# A minibinder against a DUF3616 domain from Lyngbya aestuarii

A lone tyrosine, set in a loop beside a lysine, marked this site on the DUF3616 domain-containing protein from Lyngbya aestuarii. Nearby ran a strand carrying both aliphatic and acidic side chains, along with a patch of leucines.

Target sequence: MRGFAIILEIEVEETKPGVLALKPIEKDGQLYRKHFIELDGLGIRELFLHDGDLIILGGPTMDLNGAMRVFRLKNIEKRTEEMIYWQESKHLEVMFDLPIKVGTDKAEGIAHFPCLGQSDSVLIVYDSPAPERRPNGNELLADVFRLKSES

Starting 66-residue binder: QFALDPSNRGSLSFREDADDEVVKAILRLALALVAEDLDADEVSVPAIVYDKKKKRLFIAISLRPR

Predicted structure:
């Protein structure tokens, strides 16, 4: 279905000094693992690894306006097989919607921001920020979110 | 909130986490295999992240099916 985003997982090994190759990662010698993820019709805009979880910035595909949302795909590093992650999957968490303005605040980057709670926080940077994010001519406001575990 | 220079934040991008030539070669090989497997007309890659501890790439792909 068109409702799934796709993430390939591949593993690299050094077969000789300075020579890299794809390592078989599935039982039939397949060199990649496919993960299908239901992101409520959103596409993947960014990926970020955090403590074995994959943080996904979801947004409109192409140049469409629409919601932007952060998802957490839990324990991706411990998965040993191809999976389909339905929206109801216990491995897939909707973390938060981005506080964006229509036609502006297009999220462009997500990065670890350890000074607010080491390894728990990420920084969201916006392309074409709304006027409210420019309180002075020399400053640009971004958002910081805490990545808390499912509890 | 926090003021930033957004041009200097790229710790999550494909271009900044791995050797560009090696990653491009690996990506090209993997996408060729997957495109054939998924019977896709077009494959694009909006995002990549490299787990250097486990030497694993996670590659978001966008397909044009059929």
């Amino acid at each position: 279905m068109r409702g799934f985003a796709i993430i390939l997982e591949i593993e690299v090994e050094e077969t000789k000094p300075g020579v890299l190759a794809l390592k078989p990662i599935e039982k039939d010698g397949q060199l990649y693992r496919k993960h299908f993820i239901e992101l409520d019709g959103l596409g993947i805009r960014e990926l970020f690894l955090h403590d074995g979880d994959l943080i996904i910035l979801g947004g409109p595909t192409m140049d469409l306006n629409g919601a932007m949302r952060v998802f957490r795909l839990k324990n991706i590093e411990k998965r040993t097989e191809e999976m389909i992650y339905w929206q109801e999957s216990k491995h897939l968490e909707v973390m938060f919607d981005l506080p964006i303005k229509v036609g502006t605040d297009k999220a462009e980057g997500i990065a670890h921001f350890p000074c607010l709670g080491q390894s728990d926080s990420v920084l969201i940077v916006y392309d074409s920020p709304a006027p409210e994010r420019r309180p002075n001519g020399n400053e640009l406001l971004a958002d910081v979110f805490r990545l808390k575990s499912e509890s | 909130q926090f003021a930033l220079d957004p041009s200097n934040r790229g710790s999550l991008s494909f271009r900044e986490d791995a050797d560009d030539e090696v990653v491009k070669a690996i990506l090209r090989l993997a996408l060729a295999l997957v495109a054939e497997d998924l019977d896709a007309d077009e494959v694009s890659v909006p995002a990549i992240v490299y787990d250097k501890k486990k030497k694993r790439l996670f590659i978001a792909i966008s397909l044009r099916p059929r």

The binder's first helix lay against target Y32, its third strand paired with the target strand from I6 to V12, and its second strand covered target L47 and L49. All structures and outcomes here came from computation, not from measured binding. Residues belong to the binder unless marked as the target's.

## The sheet and the N-terminal loop

The first variant combined A47G, V49L and F58L. A47 had rested on target E46 and L47, V49 on target L47 and L49, and F58 on target I7, E9, L49 and I76. Predicted affinity decreased, and no reliable binding arrangement emerged. Trimming two packed side chains may have left gaps, though the substitutions were not separated.

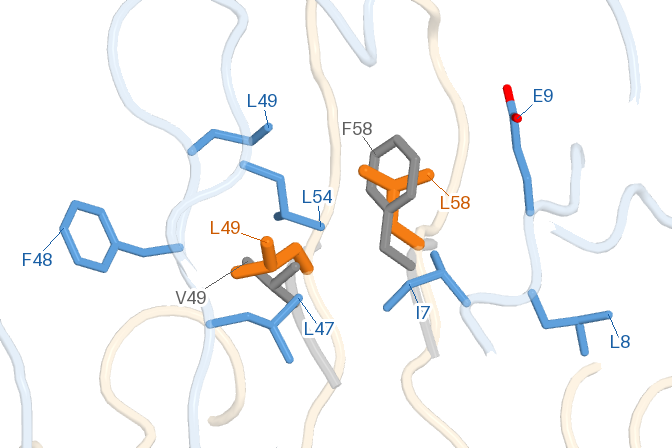
F58L and V49L near target I7, E9, L47 and L49, with old side chains gray, new ones orange and target residues blue. In every panel, a dashed line is a polar contact in that particular model; the text follows the consensus of the predictions, so the two can differ.

F58Y alone added a hydroxyl to the ring lying between target I7, E9, L49 and I76. Predicted affinity was essentially unchanged, so the starting design stayed. In a shifted pose, tyrosine kept those neighbours and reached target L54, suggesting that either ring fitted.

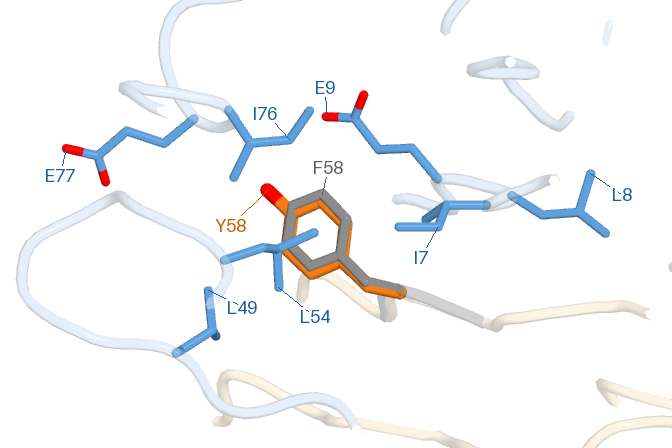
F58Y among target I7, E9, L49, L54 and I76.

F2L, L4I and L12R altered loop residues that had no consistent contact with the target. This variant was neither a better nor a poorer predicted binder and was set aside. The pose moved, but the new side chains found no lasting partners either.

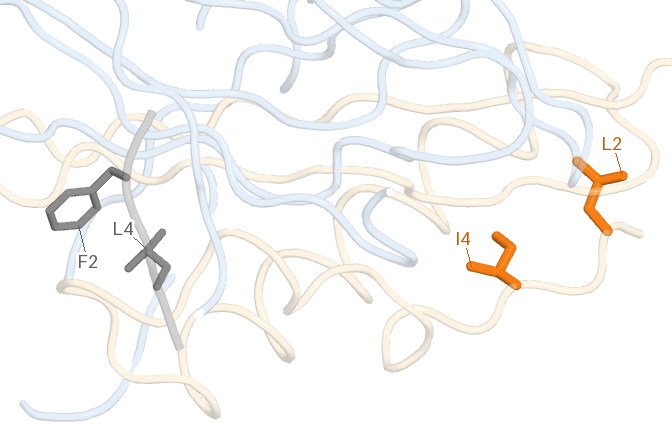
L4I and F2L, with the old binder superimposed on the new pose and no target residue close enough to show.

L4E, V49M and R56D replaced a free loop leucine, the valine on target L47 and L49, and an arginine salt-bridged to target E9 and E11. Predicted affinity fell, and the complex could not be placed with confidence. An aspartate facing those glutamates would plausibly be repelled.

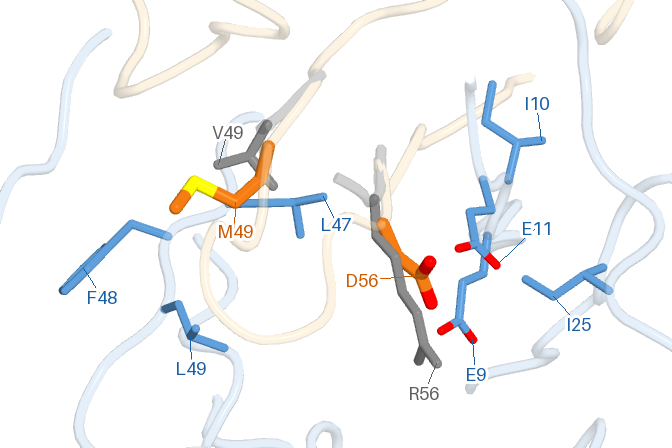
R56D and V49M near target E9, E11, L47 and L49.

## The paired strand and the helix beside it

L57F changed a residue whose only steady contact was a backbone hydrogen bond with target I10. Predicted affinity increased, making this the running best. Phenylalanine kept the bond and lay against target I10 and V12, probably covering nonpolar surface that leucine had left open. The pose shifted too: K54 paired with target E9, while K55 lost its backbone bond to target V12.

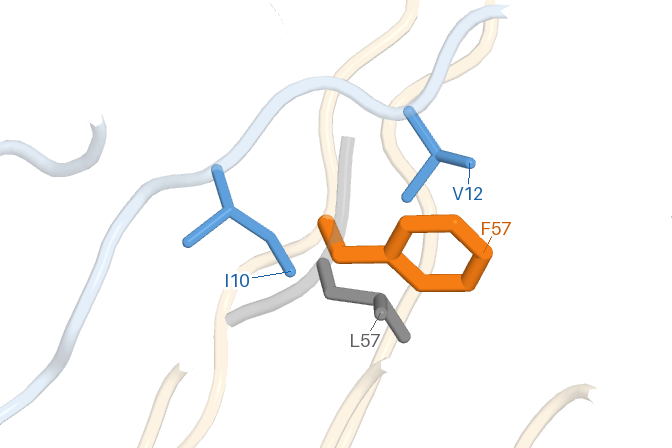
L57F beside target I10 and V12.

Next came A30V, D51I and I59P. A30 had grazed target I10 and L22, D51 had touched target L49 and E77, and I59 had bonded to the backbone of target L8 while leaning on target I10. The result was a far poorer predicted binder, with no dependable pose. Proline lacks the amide hydrogen used in strand pairing, making it the likeliest culprit.

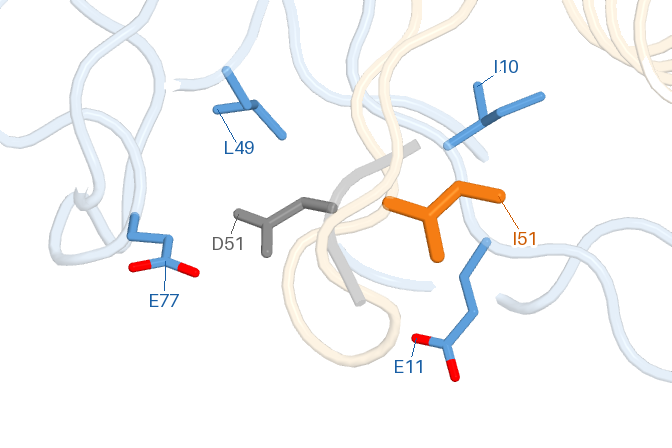
D51I near target L49 and E77, with the variant superimposed on the earlier pose.

L29D, V49T and F58Y followed. By now L29 had no steady partner, V49 still sat on target L47 and L49, and F58 met target I7, E9 and I76. Predicted affinity rose, and all three substitutions entered the running best. D29 brushed target L22, T49 added target F48, and Y58 reached target L49 and L54 while leaving target I7. K55 also regained its backbone bond. Since F58Y alone had been neutral earlier, the gain may have come from its companions or from the combination.

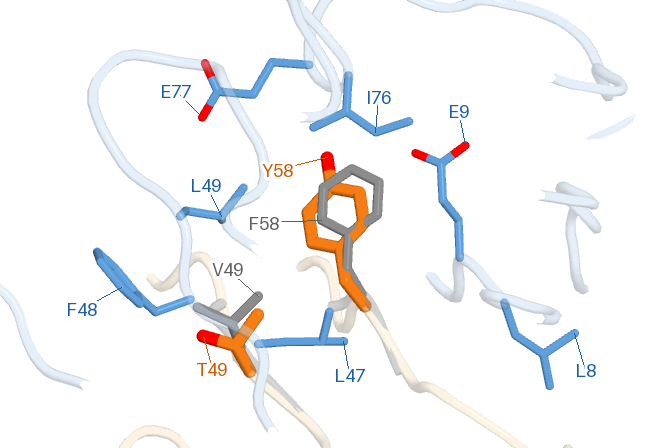
F58Y and V49T near target E9, L47, F48, L49 and I76.

D37R, D51E and I59L were tried together. D37 had hydrogen-bonded to target Y32 and formed a salt bridge with target K34, D51 had lain on target L49, and I59 had paired with target L8. Predicted affinity decreased. R37 traded its partners for a hydrogen bond to target Q30, E51 lost target L49, and L59 kept the pairing and added packing on target L8. Reversing the charge beside the target's lysine seemed the most likely cost.

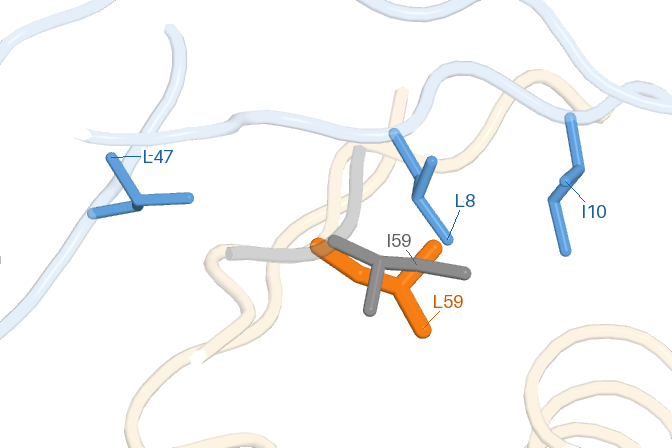
I59L beside target L8, I10 and L47.

D29L, I59R and A60S changed the aspartate skimming target L22, the isoleucine on target I10, and an alanine against target I44. Predicted affinity dropped sharply, and no trustworthy pose remained. Charged and polar groups probably suited this greasy stretch poorly.

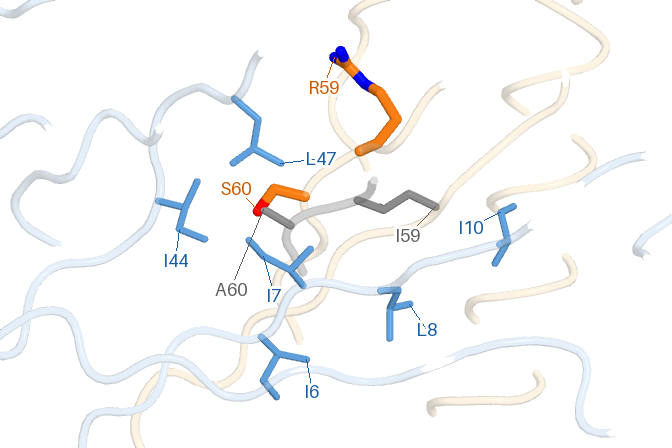
I59R and A60S near target L8, I10 and I44, with the variant superimposed on the earlier pose.

D51E, R56M and A60V involved the aspartate on target L49, the arginine bridging target E9 and E11, and the alanine on target I44. Predicted affinity held about level, and the running best stood. E51 stayed on target L49, M56 lay across target E9, I10 and E11, and V60 added target L47. The salt bridges were apparently dispensable here, perhaps offset by the new packing.

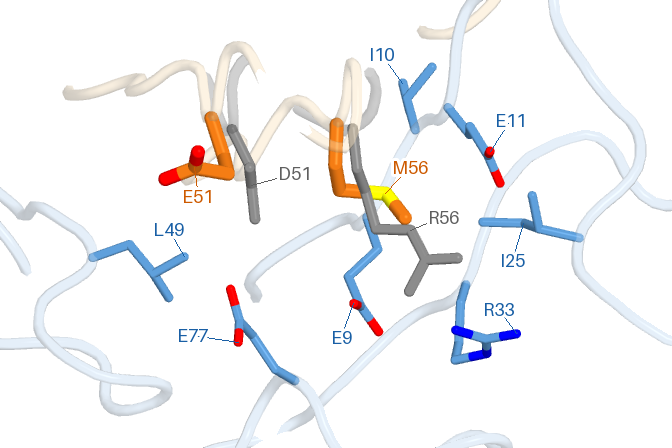
R56M and D51E near target E9, I10, E11, L49 and E77.

F57E, I59V and A60L removed the ring on target I10 and V12, shortened its neighbour on target I10, and enlarged the alanine on target I44. This was a much poorer predicted binder that could not be confidently positioned. A carboxylate would be ill suited to the surface the ring had covered, and leucine might have crowded position 60.

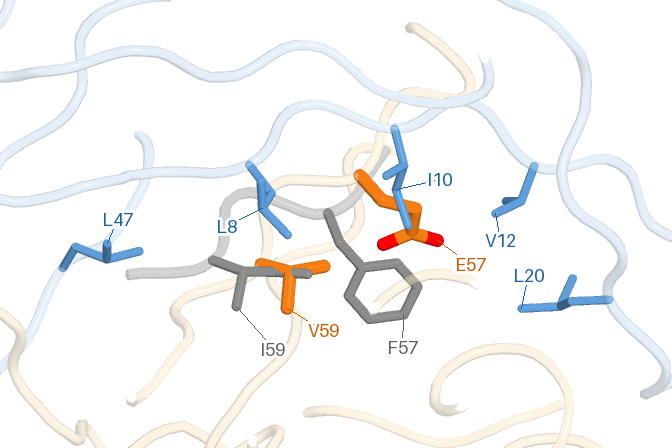
F57E and I59V near target L8, I10 and V12.

## Around the target's tyrosine and across the sheet

In the variant with V34Y, D37A and K55Y, the original valine had touched target L8 and Y32, the aspartate had held target Y32 and K34, and the lysine had paired with target V12. Predicted affinity decreased steeply. Y55 kept the pairing and reached target L20, but Y34 only skimmed target L22 and A37 had no stable partner. V22 and I26 also left target L20, suggesting that the helix had been unseated.

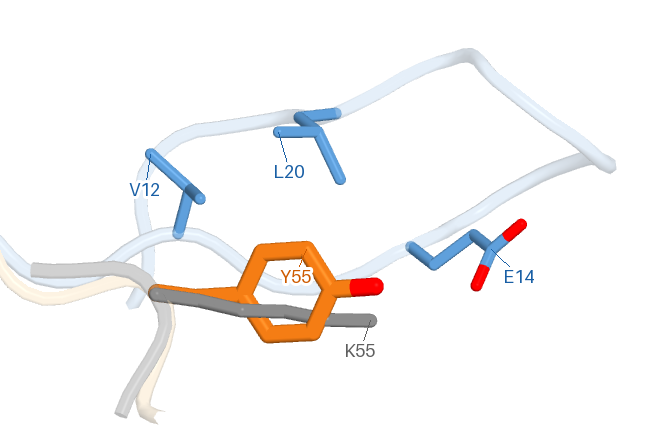
K55Y near target V12, E14 and L20.

I48V, T49V and K54R came next. I48 had lightly touched target L47, T49 had spanned target L47, F48 and L49, and K54 had just reached target E11 and E77. The variant was a poorer predicted binder. Although R54 gained a salt bridge to target E9 and a hydrogen bond to the backbone of target E77, V48 lost contact, V49 gave up target F48, and F57 left target I10. The lost packing may have outweighed the polar gains.

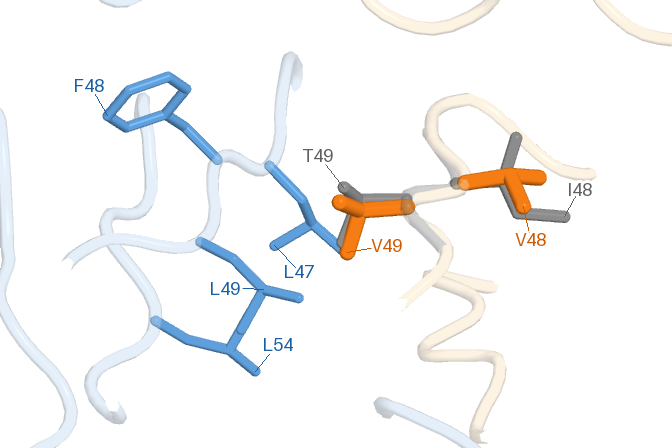
T49V and I48V near target L47, F48 and L49.

T49F, R56K and I59Y replaced the threonine on target L47, F48 and L49, the arginine on target E9, E11 and I25, and the isoleucine at target L8 and I10. A large decrease in predicted affinity followed. Both rings kept their predecessors' contacts, K56 bridged only to target E9, and F57 slipped off target I10. Crowding was possible, but the contacts did not explain so large a drop.

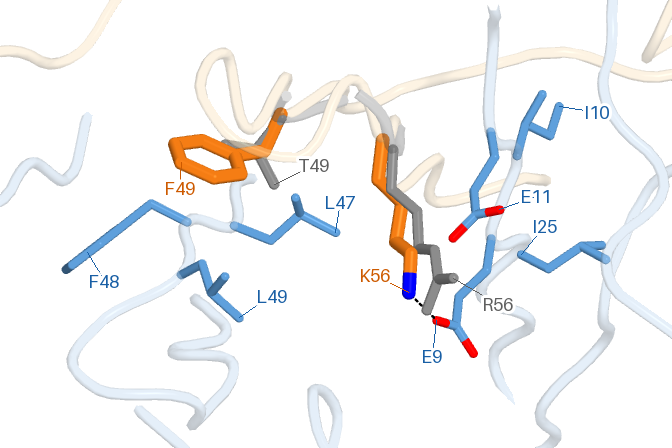
R56K and T49F near target E9, E11, L47, F48 and L49.

D29A, R56T and A60Q altered the light contact with target L22, the salt bridges to target E9 and E11, and the packing on target I44. Predicted affinity was far lower, with no credible pose. Because methionine had been tolerated at 56, lost charge alone seemed an insufficient reason. A short side chain there, or a long polar one at 60, may have mattered.

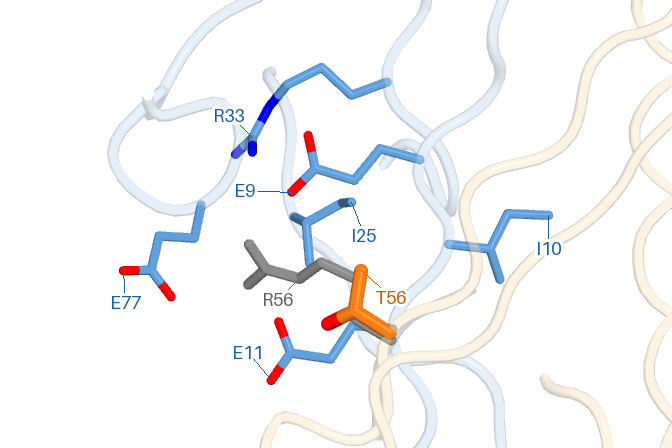
R56T near target E9, E11 and I25.

## The start of the helix and the flanking loops

A18Y, I26V and K53R changed two loop residues without regular partners and the helix isoleucine on target L20, A21 and L22. This better predicted binder became the running best. Y18 settled on target L20, V26 kept the old contacts and added target V12, and R53 remained free. Fuller coverage of this nonpolar patch plausibly helped, though no substitution was isolated.

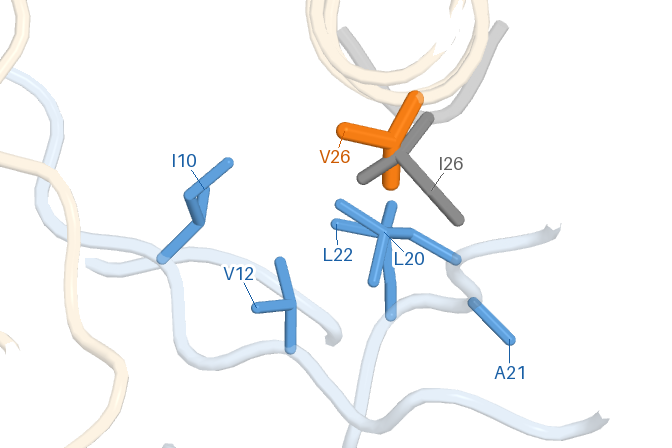
I26V among target V12, L20, A21 and L22.

S13A, E16G and K54R involved two loop residues without steady contacts and a lysine now hydrogen-bonded to the backbone of target E77. Predicted affinity scarcely moved, and the substitutions were not kept. A13 and G16 stayed unengaged, while in a shifted pose R54 exchanged that bond for a salt bridge to target E9 and packing on target E77, apparently an even trade.

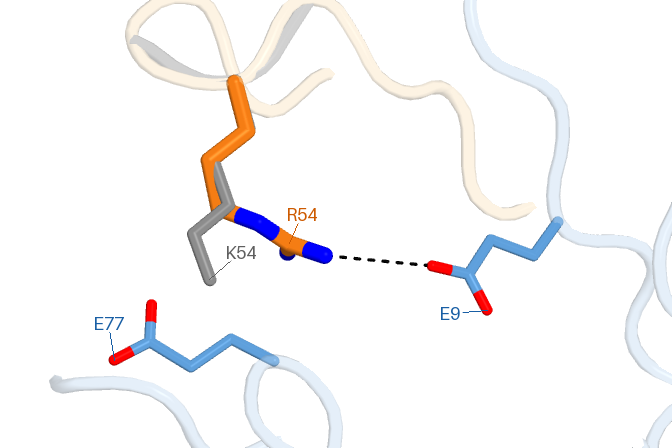
K54R near target E9 and E77.

V23S changed a helix valine that made no persistent target contact. Predicted affinity decreased. Serine made none either, and R56 lost its packing on target I10. The contacts offered little explanation, but serine may have weakened the helix or the binder's core.

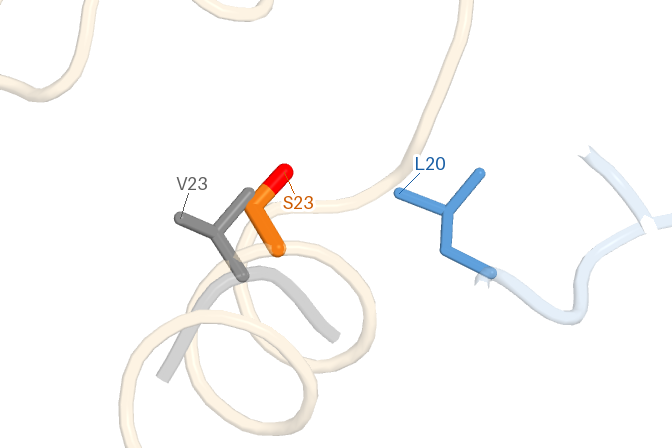
V23S near target L20.

## What the target wanted

The best design overall was the variant that introduced A18Y, I26V and K53R, on top of L57F, L29D, V49T and F58Y. It was a far better predicted binder than the start, with a confidently modelled interface.

Final sequence: QFALDPSNRGSLSFREDYDDEVVKAVLRDALALVAEDLDADEVSVPAITYDKRKKRFYIAISLRPR

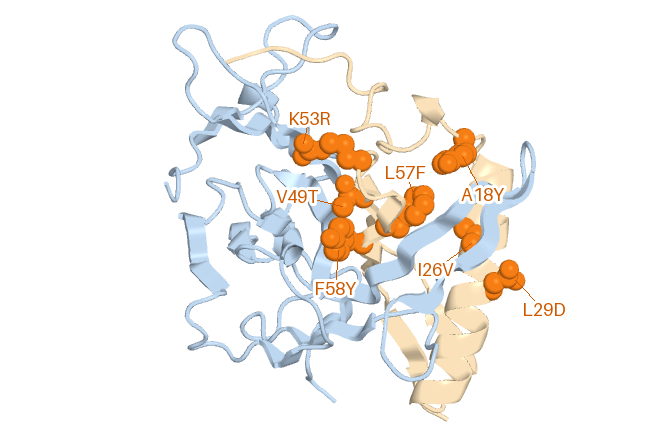
The final complex, with the target pale blue, the binder pale orange and side chains that differ from the start as orange spheres.

The predictions favored an intact strand pairing of binder positions 55, 57, 59 and 61 with target V12, I10, L8 and I6. Phenylalanine at 57, covering target I10 and V12, was the only isolated gain. The preferred designs also had an aromatic at 58, isoleucine at 59, a small nonpolar residue at 60, threonine at 49, and a long side chain, arginine or methionine, at 56.

On the helix side, they favored Y18, V22 and V26 over target L20 and its neighbours, valine at 23, L33 and V34 against target Y32, and an aspartate at 37 for target Y32 and K34.

Serine at 23 lowered predicted affinity by itself. The other warnings came from combined substitutions and were less certain: proline or arginine at 59, acids at 56 or 57, polar or bulky residues at 60, large rings at 34, 49 or 59, and loss of the aspartate at 37.